Student: The target is a DUF374 domain-containing protein from Gammaproteobacteria, possibly just one domain of it: MKLFLNTLLMQKLAPTVIGMYVKVLHKTCTVHITGAEQLQAYIDAQQPMLPCYWHQQMTFAIDFLWGLCQQGVKASVLVSPSKDGDIGNAVLKKLGVGVLRGSAHRTGAVAMRDVYLTISKEKCSVGAAVDGPLGPAREAKIGVITLAQLSGAPIIPIANACNHKIHLNSWDNFFLPLPFSTIHTVIGKPLEVEKRMSTEQISELQQQLTDQLNQLSLQAEQQFD

The starting nanobody, numbered sequentially, is: QVQLVESGGGLVQAGGSLRLSCAASGYTSSVKAMGWFRQAPGKEREGVAAMSLDRRVMLYADSVKGRFTISRDKGKNTVYLQMDSLKPEDTATYYCAALRGLGLSTKNAQWGQGTQVTVSS

Predicted structure:
Amino acid sequence: MKLFLNTLLMQKLAPTVIGMYVKVLHKTCTVHITGAEQLQAYIDAQQPMLPCYWHQQMTFAIDFLWGLCQQGVKASVLVSPSKDGDIGNAVLKKLGVGVLRGSAHRTGAVAMRDVYLTISKEKCSVGAAVDGPLGPAREAKIGVITLAQLSGAPIIPIANACNHKIHLNSWDNFFLPLPFSTIHTVIGKPLEVEKRMSTEQISELQQQLTDQLNQLSLQAEQQFD
Amino acid sequence: QVQLVESGGGLVQAGGSLRLSCAASGYTSSVKAMGWFRQAPGKEREGVAAMSLDRRVMLYADSVKGRFTISRDKGKNTVYLQMDSLKPEDTATYYCAALRGLGLSTKNAQWGQGTQVTVSS
Repeated sequence: MKLFLNTLLMQKLAPTVIGMYVKVLHKTCTVHITGAEQLQAYIDAQQPMLPCYWHQQMTFAIDFLWGLCQQGVKASVLVSPSKDGDIGNAVLKKLGVGVLRGSAHRTGAVAMRDVYLTISKEKCSVGAAVDGPLGPAREAKIGVITLAQLSGAPIIPIANACNHKIHLNSWDNFFLPLPFSTIHTVIGKPLEVEKRMSTEQISELQQQLTDQLNQLSLQAEQQFD
Repeated sequence: QVQLVESGGGLVQAGGSLRLSCAASGYTSSVKAMGWFRQAPGKEREGVAAMSLDRRVMLYADSVKGRFTISRDKGKNTVYLQMDSLKPEDTATYYCAALRGLGLSTKNAQWGQGTQVTVSS
């Protein structure tokens, strides 16, 4: 009975607590973004984009997507179909960022089709943590490349770092920024993906994305040196 | 109508610093951000830096990262661009802009008259 009550309490309280945390970050943190000019042509053309980032950096990657929404970009975040994803959905709705839910029955081709239709029919950009949900850390999965092939949307590599944070003991050393921190977000060169690519070309692009995200992560961290 | 008056331009040696100021008045509710843009002779006007009115978010072009800082005094209608480690390629007319959205787009921007910055080698 105590375990059930604690679980129900966590599910009801967690969206509120996380929402307050995010609101405090938005009010107290300062964000510096470099490379944003690289996106201007896509924004002006209302062309959907695929922002891609490491799971470790998700807190301010989502803040970046929220900023795109303030410029009139339709944006959603791909969120897992779990109970933790239910909490994420509630928090993102409070922020005004769209949510795109996967499901256990919709992995692979079916889940990809739903995301593709959101991009192509709703002209909606979709952000994704490309090494999530379970890693391995800092290795981009191939799914975002397939999505770019199907949709024609460019992959937008982004990374961020902050000067005051707590690292979780997790597979990716997920970090939680502290209030009153400074955040540096770095936007990399968009990757345009061809519709027809060999297995070798896809593998090369996957490695290129991994390398670029790691390089951008280093650049963001170096702003604090 | 928003009124934008830039000042602080001039001639400086490479590696030097300048601070541009933009006195702004007459904001409308459509203004969401302030920015600095530049235009070299024969080139298109390009975004350099922009800041949300609440001073929370700053955007910078990749070419100026780590060298330029946009700022704004709380309660004042003055926007600044601190330019450090200047290079000859920073030579341009610099324009203050009132923006309808936080970005580096020239669309729907309201411009000041510009101030010249010249960086000698």

Tutor: All structures and binding outcomes here are computational predictions, not assay results.

Student: The binder's Met58, in CDR2, rests against target Thr30 and His32 and forms backbone hydrogen bonds with Val31 and Ile33. Is valine in place of Met58 a predicted upgrade or downgrade?

Tutor: A downgrade, so the starting design remains the incumbent. The backbone bonds survive, but the side-chain packing goes, probably because valine is too short.

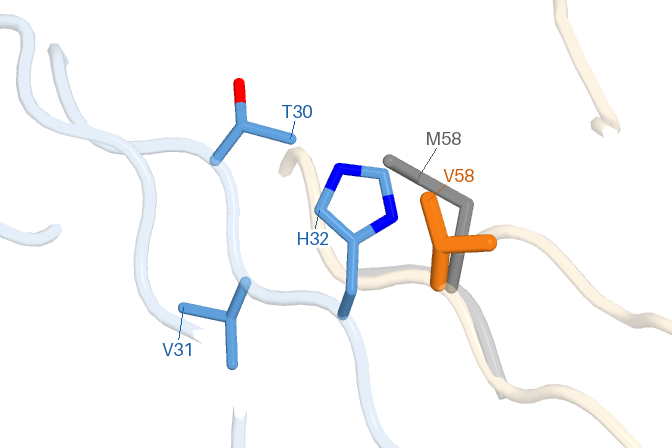
Valine in place of Met58 near target Thr30, Val31 and His32, with the old side chain gray, the new orange and the target blue. Only one of the repeated predictions is pictured each time, with dashes for its possible hydrogen bonds; the discussion ignores those that don't recur across predictions.

Student: Gly103, in CDR3, grazes target Gln40 and Gln71. Should I prioritize serine in place of Gly103?

Tutor: Yes, predicted binding rises sharply, making this the incumbent. Serine also only grazes them, but binder Arg55 takes over from Arg56 in packing on target His26 and forming a salt bridge with Asp63. Serine may stiffen the loop; its own contacts don't explain the gain.

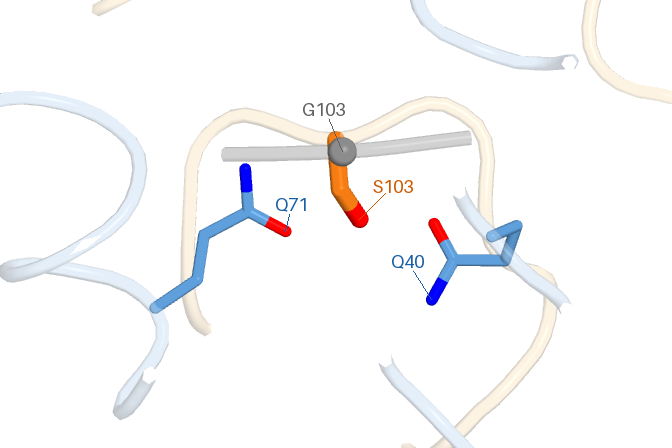
Serine in place of Gly103, near target Gln40 and Gln71.

Student: In CDR2, Arg56 touches target Thr30 and bonds to the Lys27 and Val31 backbones, while Val57 leans on Val31. Do glutamine in place of Arg56 and aspartate in place of Val57 weaken or strengthen predicted binding?

Tutor: They weaken it greatly, and no reliable pose emerges. A charge against hydrophobic Val31 may be costly, though neither mutation is isolated.

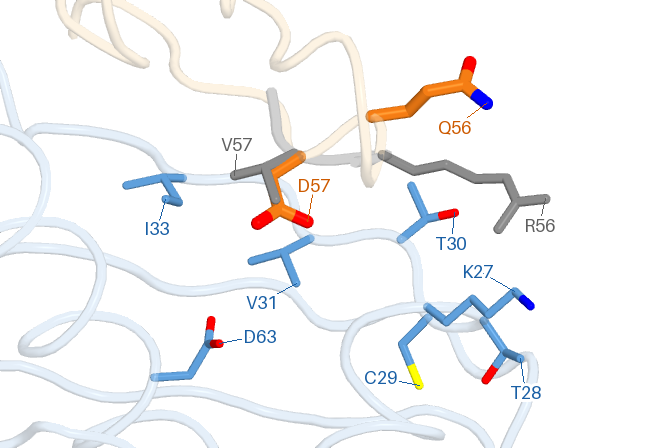
Glutamine in place of Arg56 and aspartate in place of Val57, near target Thr30, Val31 and Asp63.

Student: Arg55 engages target His26, Trp66 and Asp63, while in CDR3 Leu102 brushes Gln71 and Leu104 touches Glu37. Are asparagine in place of Arg55, glycine in place of Leu102 and arginine in place of Leu104 an upgrade?

Tutor: A large predicted downgrade. Asn55 just brushes target Thr30, Gly102 makes no lasting contact, and Arg104 shifts to Ala36. Binder Arg56 recovers the salt bridge, so lost packing may matter more here.

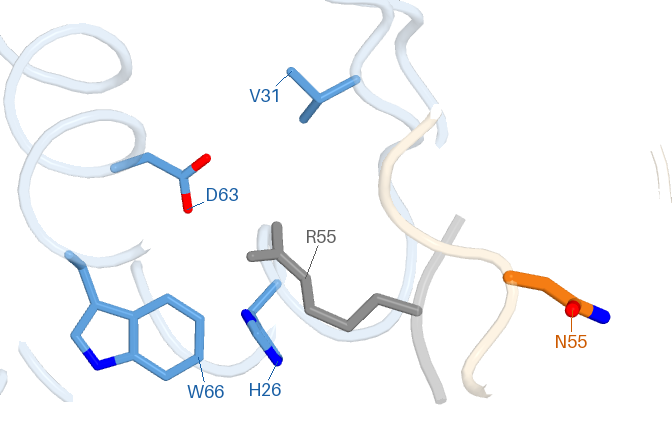
Asparagine in place of Arg55, near target His26, Asp63 and Trp66.

Student: Gly101, in CDR3, has no stable contact, and Leu104 touches target Glu37. Should I prioritize proline in place of Gly101 with phenylalanine in place of Leu104?

Tutor: Yes, predicted binding rises, and both join the incumbent. Pro101 and Ser103 now sit against target Gln71. Phe104 covers Ala36 and Glu37, and its backbone bonds to Gln40. A stiffer loop and a broader ring could both help.

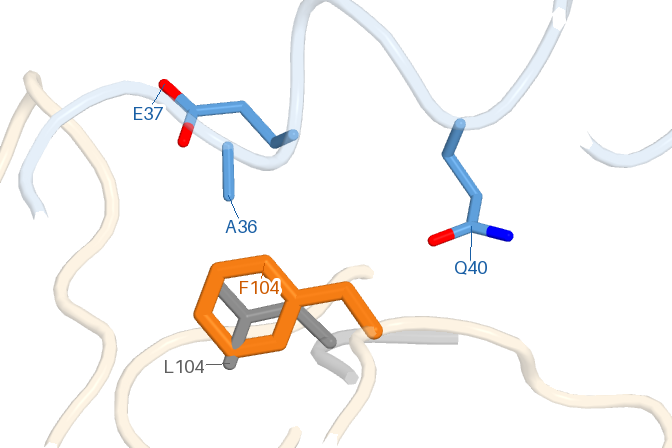
Phenylalanine in place of Leu104, near target Ala36, Glu37 and Gln40.

Student: Besides Phe104's contacts, Ser105 has a backbone bond to target Gln40. Do threonine in place of Phe104 and leucine in place of Ser105 weaken or strengthen binding?

Tutor: They weaken it greatly in the prediction. Thr104 hydrogen-bonds to Gln40 and Leu105 packs against it, which apparently cannot replace the ring's packing and the backbone bonds.

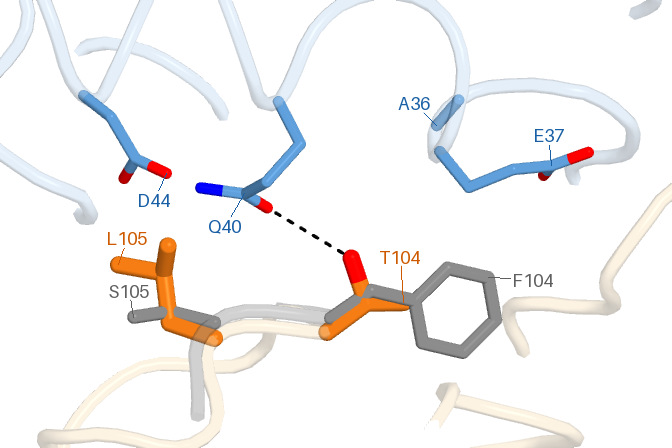
Threonine in place of Phe104 and leucine in place of Ser105, near target Ala36, Glu37 and Gln40.

Student: The binder's Met34, in CDR1, has no lasting target contact. Is valine in place of Met34 an upgrade or a downgrade?

Tutor: A predicted sideways move, so the incumbent stays. Valine makes no lasting contact either, which probably explains it.

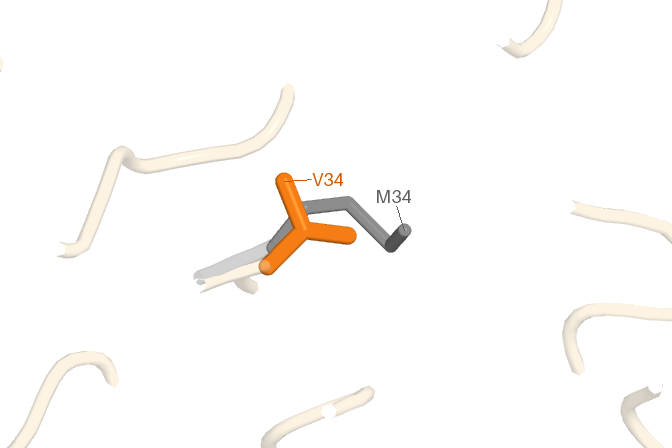
Valine in place of Met34, with no target residue close enough to draw.

Student: Asp54, in CDR2, also lacks steady contact, and Lys107, in CDR3, grazes target Asp44. Should I prioritize valine in place of Met34, glycine in place of Asp54 and arginine in place of Lys107 together?

Tutor: Yes, predicted binding rises, and all three are carried forward. Val34 and Gly54 stay off the target, and Arg107 only grazes Asp44, so contacts explain little. Since valine alone is neutral, the gain presumably involves the other mutations.

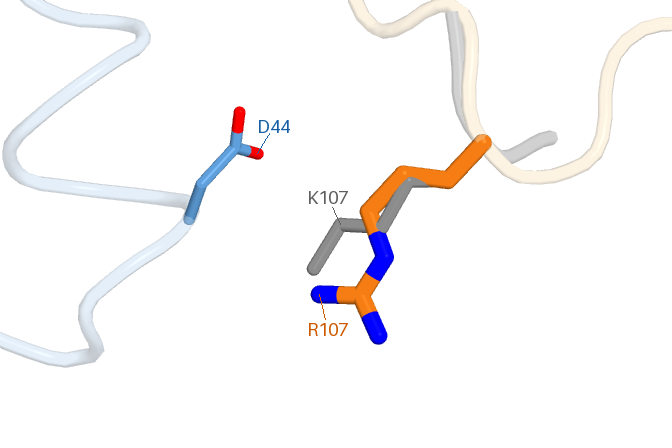
Arginine in place of Lys107, near target Asp44.

Student: Arg56 lies on target Thr30 with a backbone bond to Val31, and Leu59 touches Ile33. Do asparagine in place of Arg56 and phenylalanine in place of Leu59 weaken or strengthen binding?

Tutor: Neither; predicted binding is steady, and the incumbent stands. Asn56 keeps both contacts, and Phe59 adds target Ala36. Position 56 now seems not to need a charge.

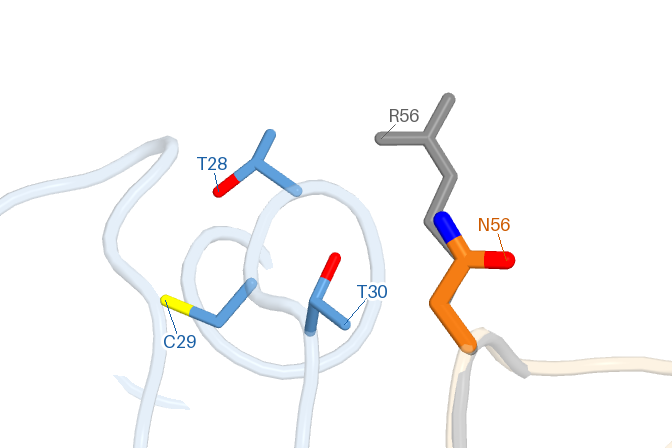
Asparagine in place of Arg56, near target Thr28, Cys29 and Thr30.

Student: Val57 leans on target Val31, and Leu102 brushes Gln71. Are asparagine in place of Val57 and phenylalanine in place of Leu102 an upgrade or a downgrade?

Tutor: A predicted downgrade. Asn57 still meets Val31, and Phe102 skims Ile33 and Gln71, but the binder loses packing on Trp66, Pro101's contact and Ser105's bond. Either mutation might disturb the fit.

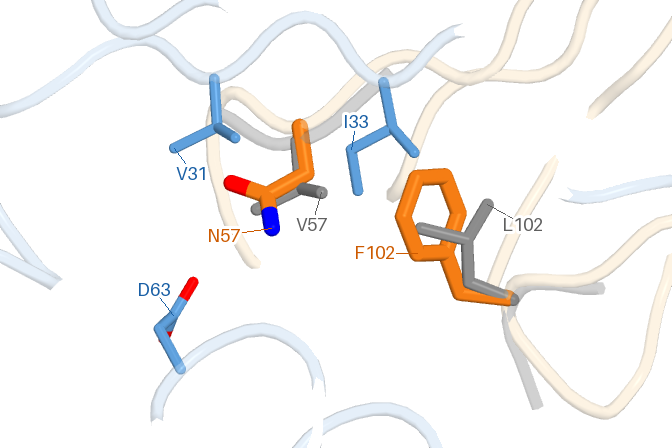
Asparagine in place of Val57 and phenylalanine in place of Leu102, near target Val31, Ile33 and Asp63.

Student: Arg55 holds target His26, Trp66 and Asp63, and Pro101 meets Gln71. Should I prioritize serine in place of Arg55 with tyrosine in place of Pro101?

Tutor: No, predicted binding falls. Tyr101 reaches both Gln70 and Gln71, but Ser55 merely skims His26. Losing arginine's reach and charge plausibly outweighs the added contact.

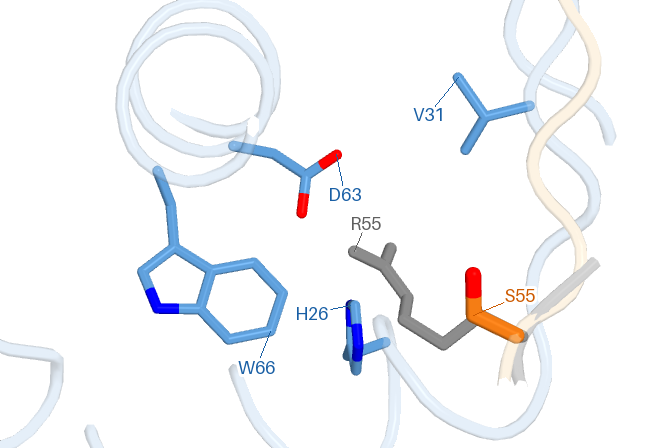
Serine in place of Arg55, near target His26, Asp63 and Trp66.

Student: Arg56 contacts target Thr30 and Val31, and Pro101 contacts Gln71. Do proline in place of Arg56 and glutamine in place of Pro101 weaken or strengthen binding?

Tutor: They are predicted to weaken it. Both keep those contacts, leaving the cause unclear; rigidity may suit position 101 better than 56.

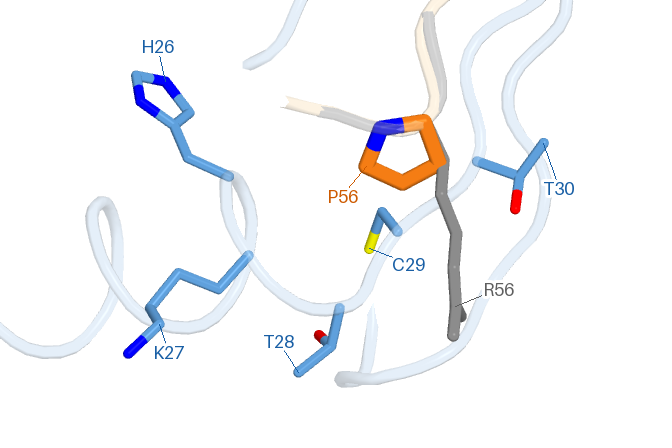
Proline in place of Arg56, near target His26 through Thr30.

Student: Pro101 and Ser103 rest on target Gln71, and Arg107 grazes Asp44. Are glutamate in place of Pro101, proline in place of Ser103 and tyrosine in place of Arg107 an upgrade or a downgrade?

Tutor: A large predicted downgrade. Glu101 hardly reaches Gln71, Pro103 moves to Ala36, Gln40 and Ile43, and Tyr107 has no stable contact. The loop may be reshaped, and added negative charge may suit this acidic surface poorly.

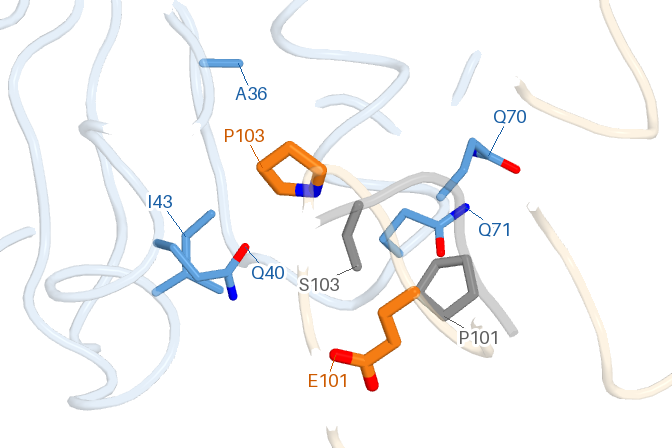
Proline in place of Ser103 and glutamate in place of Pro101, near target Ala36, Gln40, Ile43 and Gln71.

Student: Arg55 engages target His26, Trp66 and Asp63, Arg56 meets Thr30 and Val31, and Arg107 grazes Asp44. Should I prioritize tyrosine in place of Arg55, valine in place of Arg56 and glutamine in place of Arg107?

Tutor: No, predicted binding falls steeply, with no dependable pose. A likely reason is that neither CDR2 arginine remains to pair with Asp63.

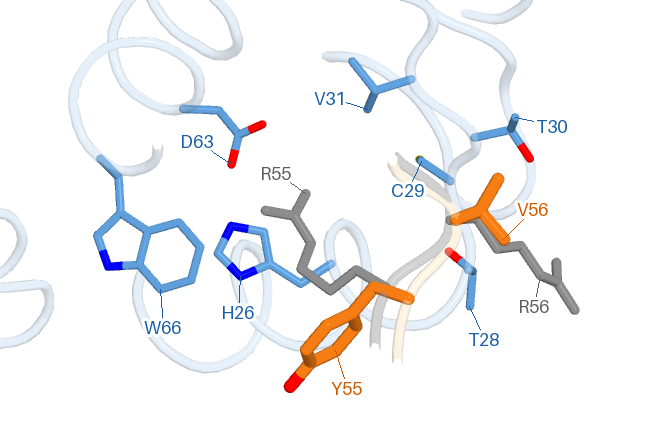
Tyrosine in place of Arg55 and valine in place of Arg56, laid onto the incumbent's pose near target His26, Thr30, Asp63 and Trp66.

Student: Arg55 has those same partners, Leu102 brushes target Gln71, and Ser103 rests on it. Do asparagine in place of Arg55, glycine in place of Leu102 and leucine in place of Ser103 weaken or strengthen binding?

Tutor: They weaken predicted binding greatly. Asn55 only skims His26, the other two hardly reach Gln71, and contacts with Glu37 and Gln40 are lost. Both loops seem to loosen their grip.

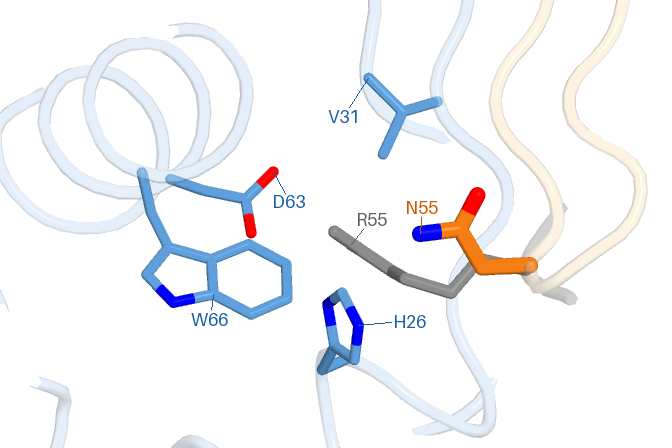
Asparagine in place of Arg55, near target His26, Asp63 and Trp66.

Student: Ser103 rests on target Gln71 and Phe104 on Glu37. Are leucine in place of Ser103 and histidine in place of Phe104 an upgrade or a downgrade?

Tutor: A large predicted downgrade. Leu103 gains contacts with target Ala36 and Phe64, but His104 trades Glu37 packing for a backbone bond to Gln40, and Ser105 loses its own. Leucine may displace the loop, or histidine may be too polar.

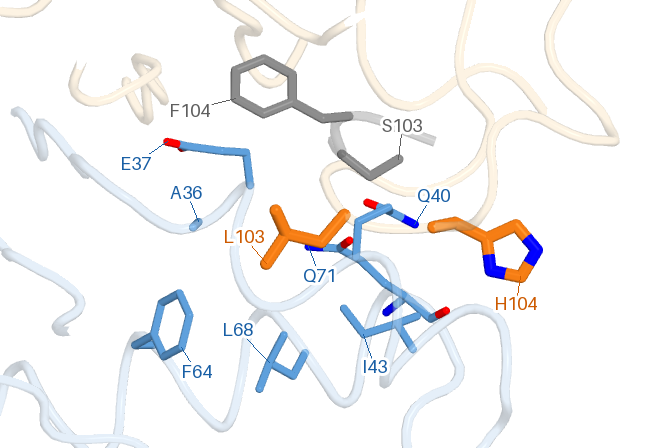
Leucine in place of Ser103 and histidine in place of Phe104, near target Ala36, Glu37, Phe64 and Gln71.

Student: Given Ser103's contact with target Gln71, should I prioritize asparagine in place of Ser103?

Tutor: No particular reason; predicted binding is about unchanged, and the incumbent stays. Asn103 touches Gln40 and Gln71 and hydrogen-bonds to the latter, perhaps just replacing bonds to water.

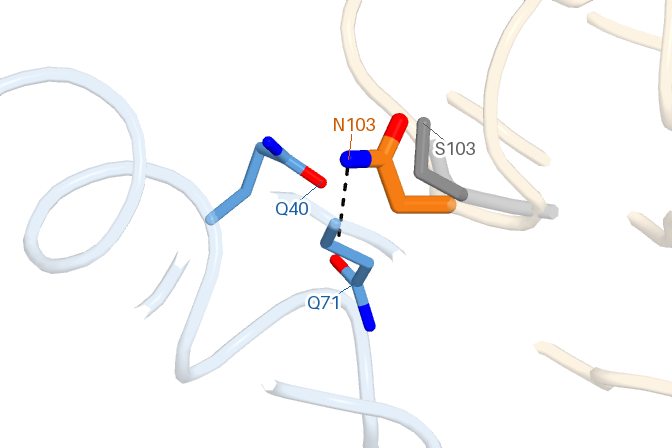
Asparagine in place of Ser103, near target Gln40 and Gln71.

Student: Which design is best overall?

Tutor: The incumbent from step eight, carrying Val34, Gly54, Pro101, Ser103, Phe104 and Arg107. It has a confidently modelled interface and is predicted to bind far better than the start: QVQLVESGGGLVQAGGSLRLSCAASGYTSSVKAVGWFRQAPGKEREGVAAMSLGRRVMLYADSVKGRFTISRDKGKNTVYLQMDSLKPEDTATYYCAALRPLSFSTRNAQWGQGTQVTVSS

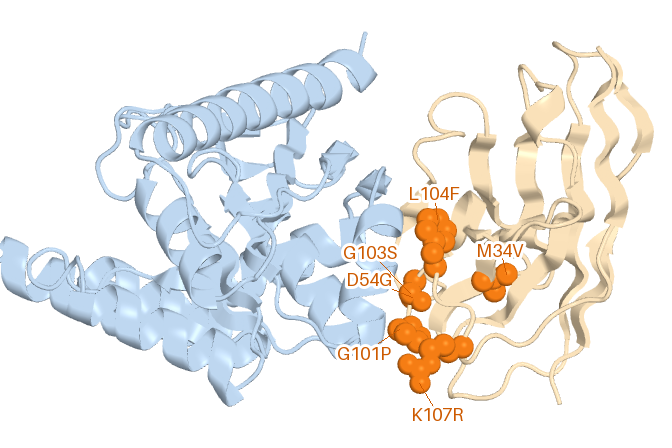
The final complex, with the target pale blue, the binder pale orange and side chains that differ from the start as orange spheres.

Student: What does this target want from a binder?

Tutor: The predictions favor backbone pairing of binder residues 56 to 60 along the target's Val31 to Gly35, with hydrophobic Val57 and a long Met58. Framework Asp62 and Lys65 add contacts with target Glu37 and Thr34. Position 55 suits arginine, which reaches target His26, Trp66 and Asp63.

In CDR3, they favor proline at 101 and a small polar residue at 103 against target Gln71, phenylalanine at 104 over Glu37, and Ser105's backbone bond to Gln40. Avoid shortening Met58. Mostly on the evidence of combined mutations, also avoid replacing Arg55 or Pro101, putting polar residues at 57 or 104, and putting leucine or proline at 103.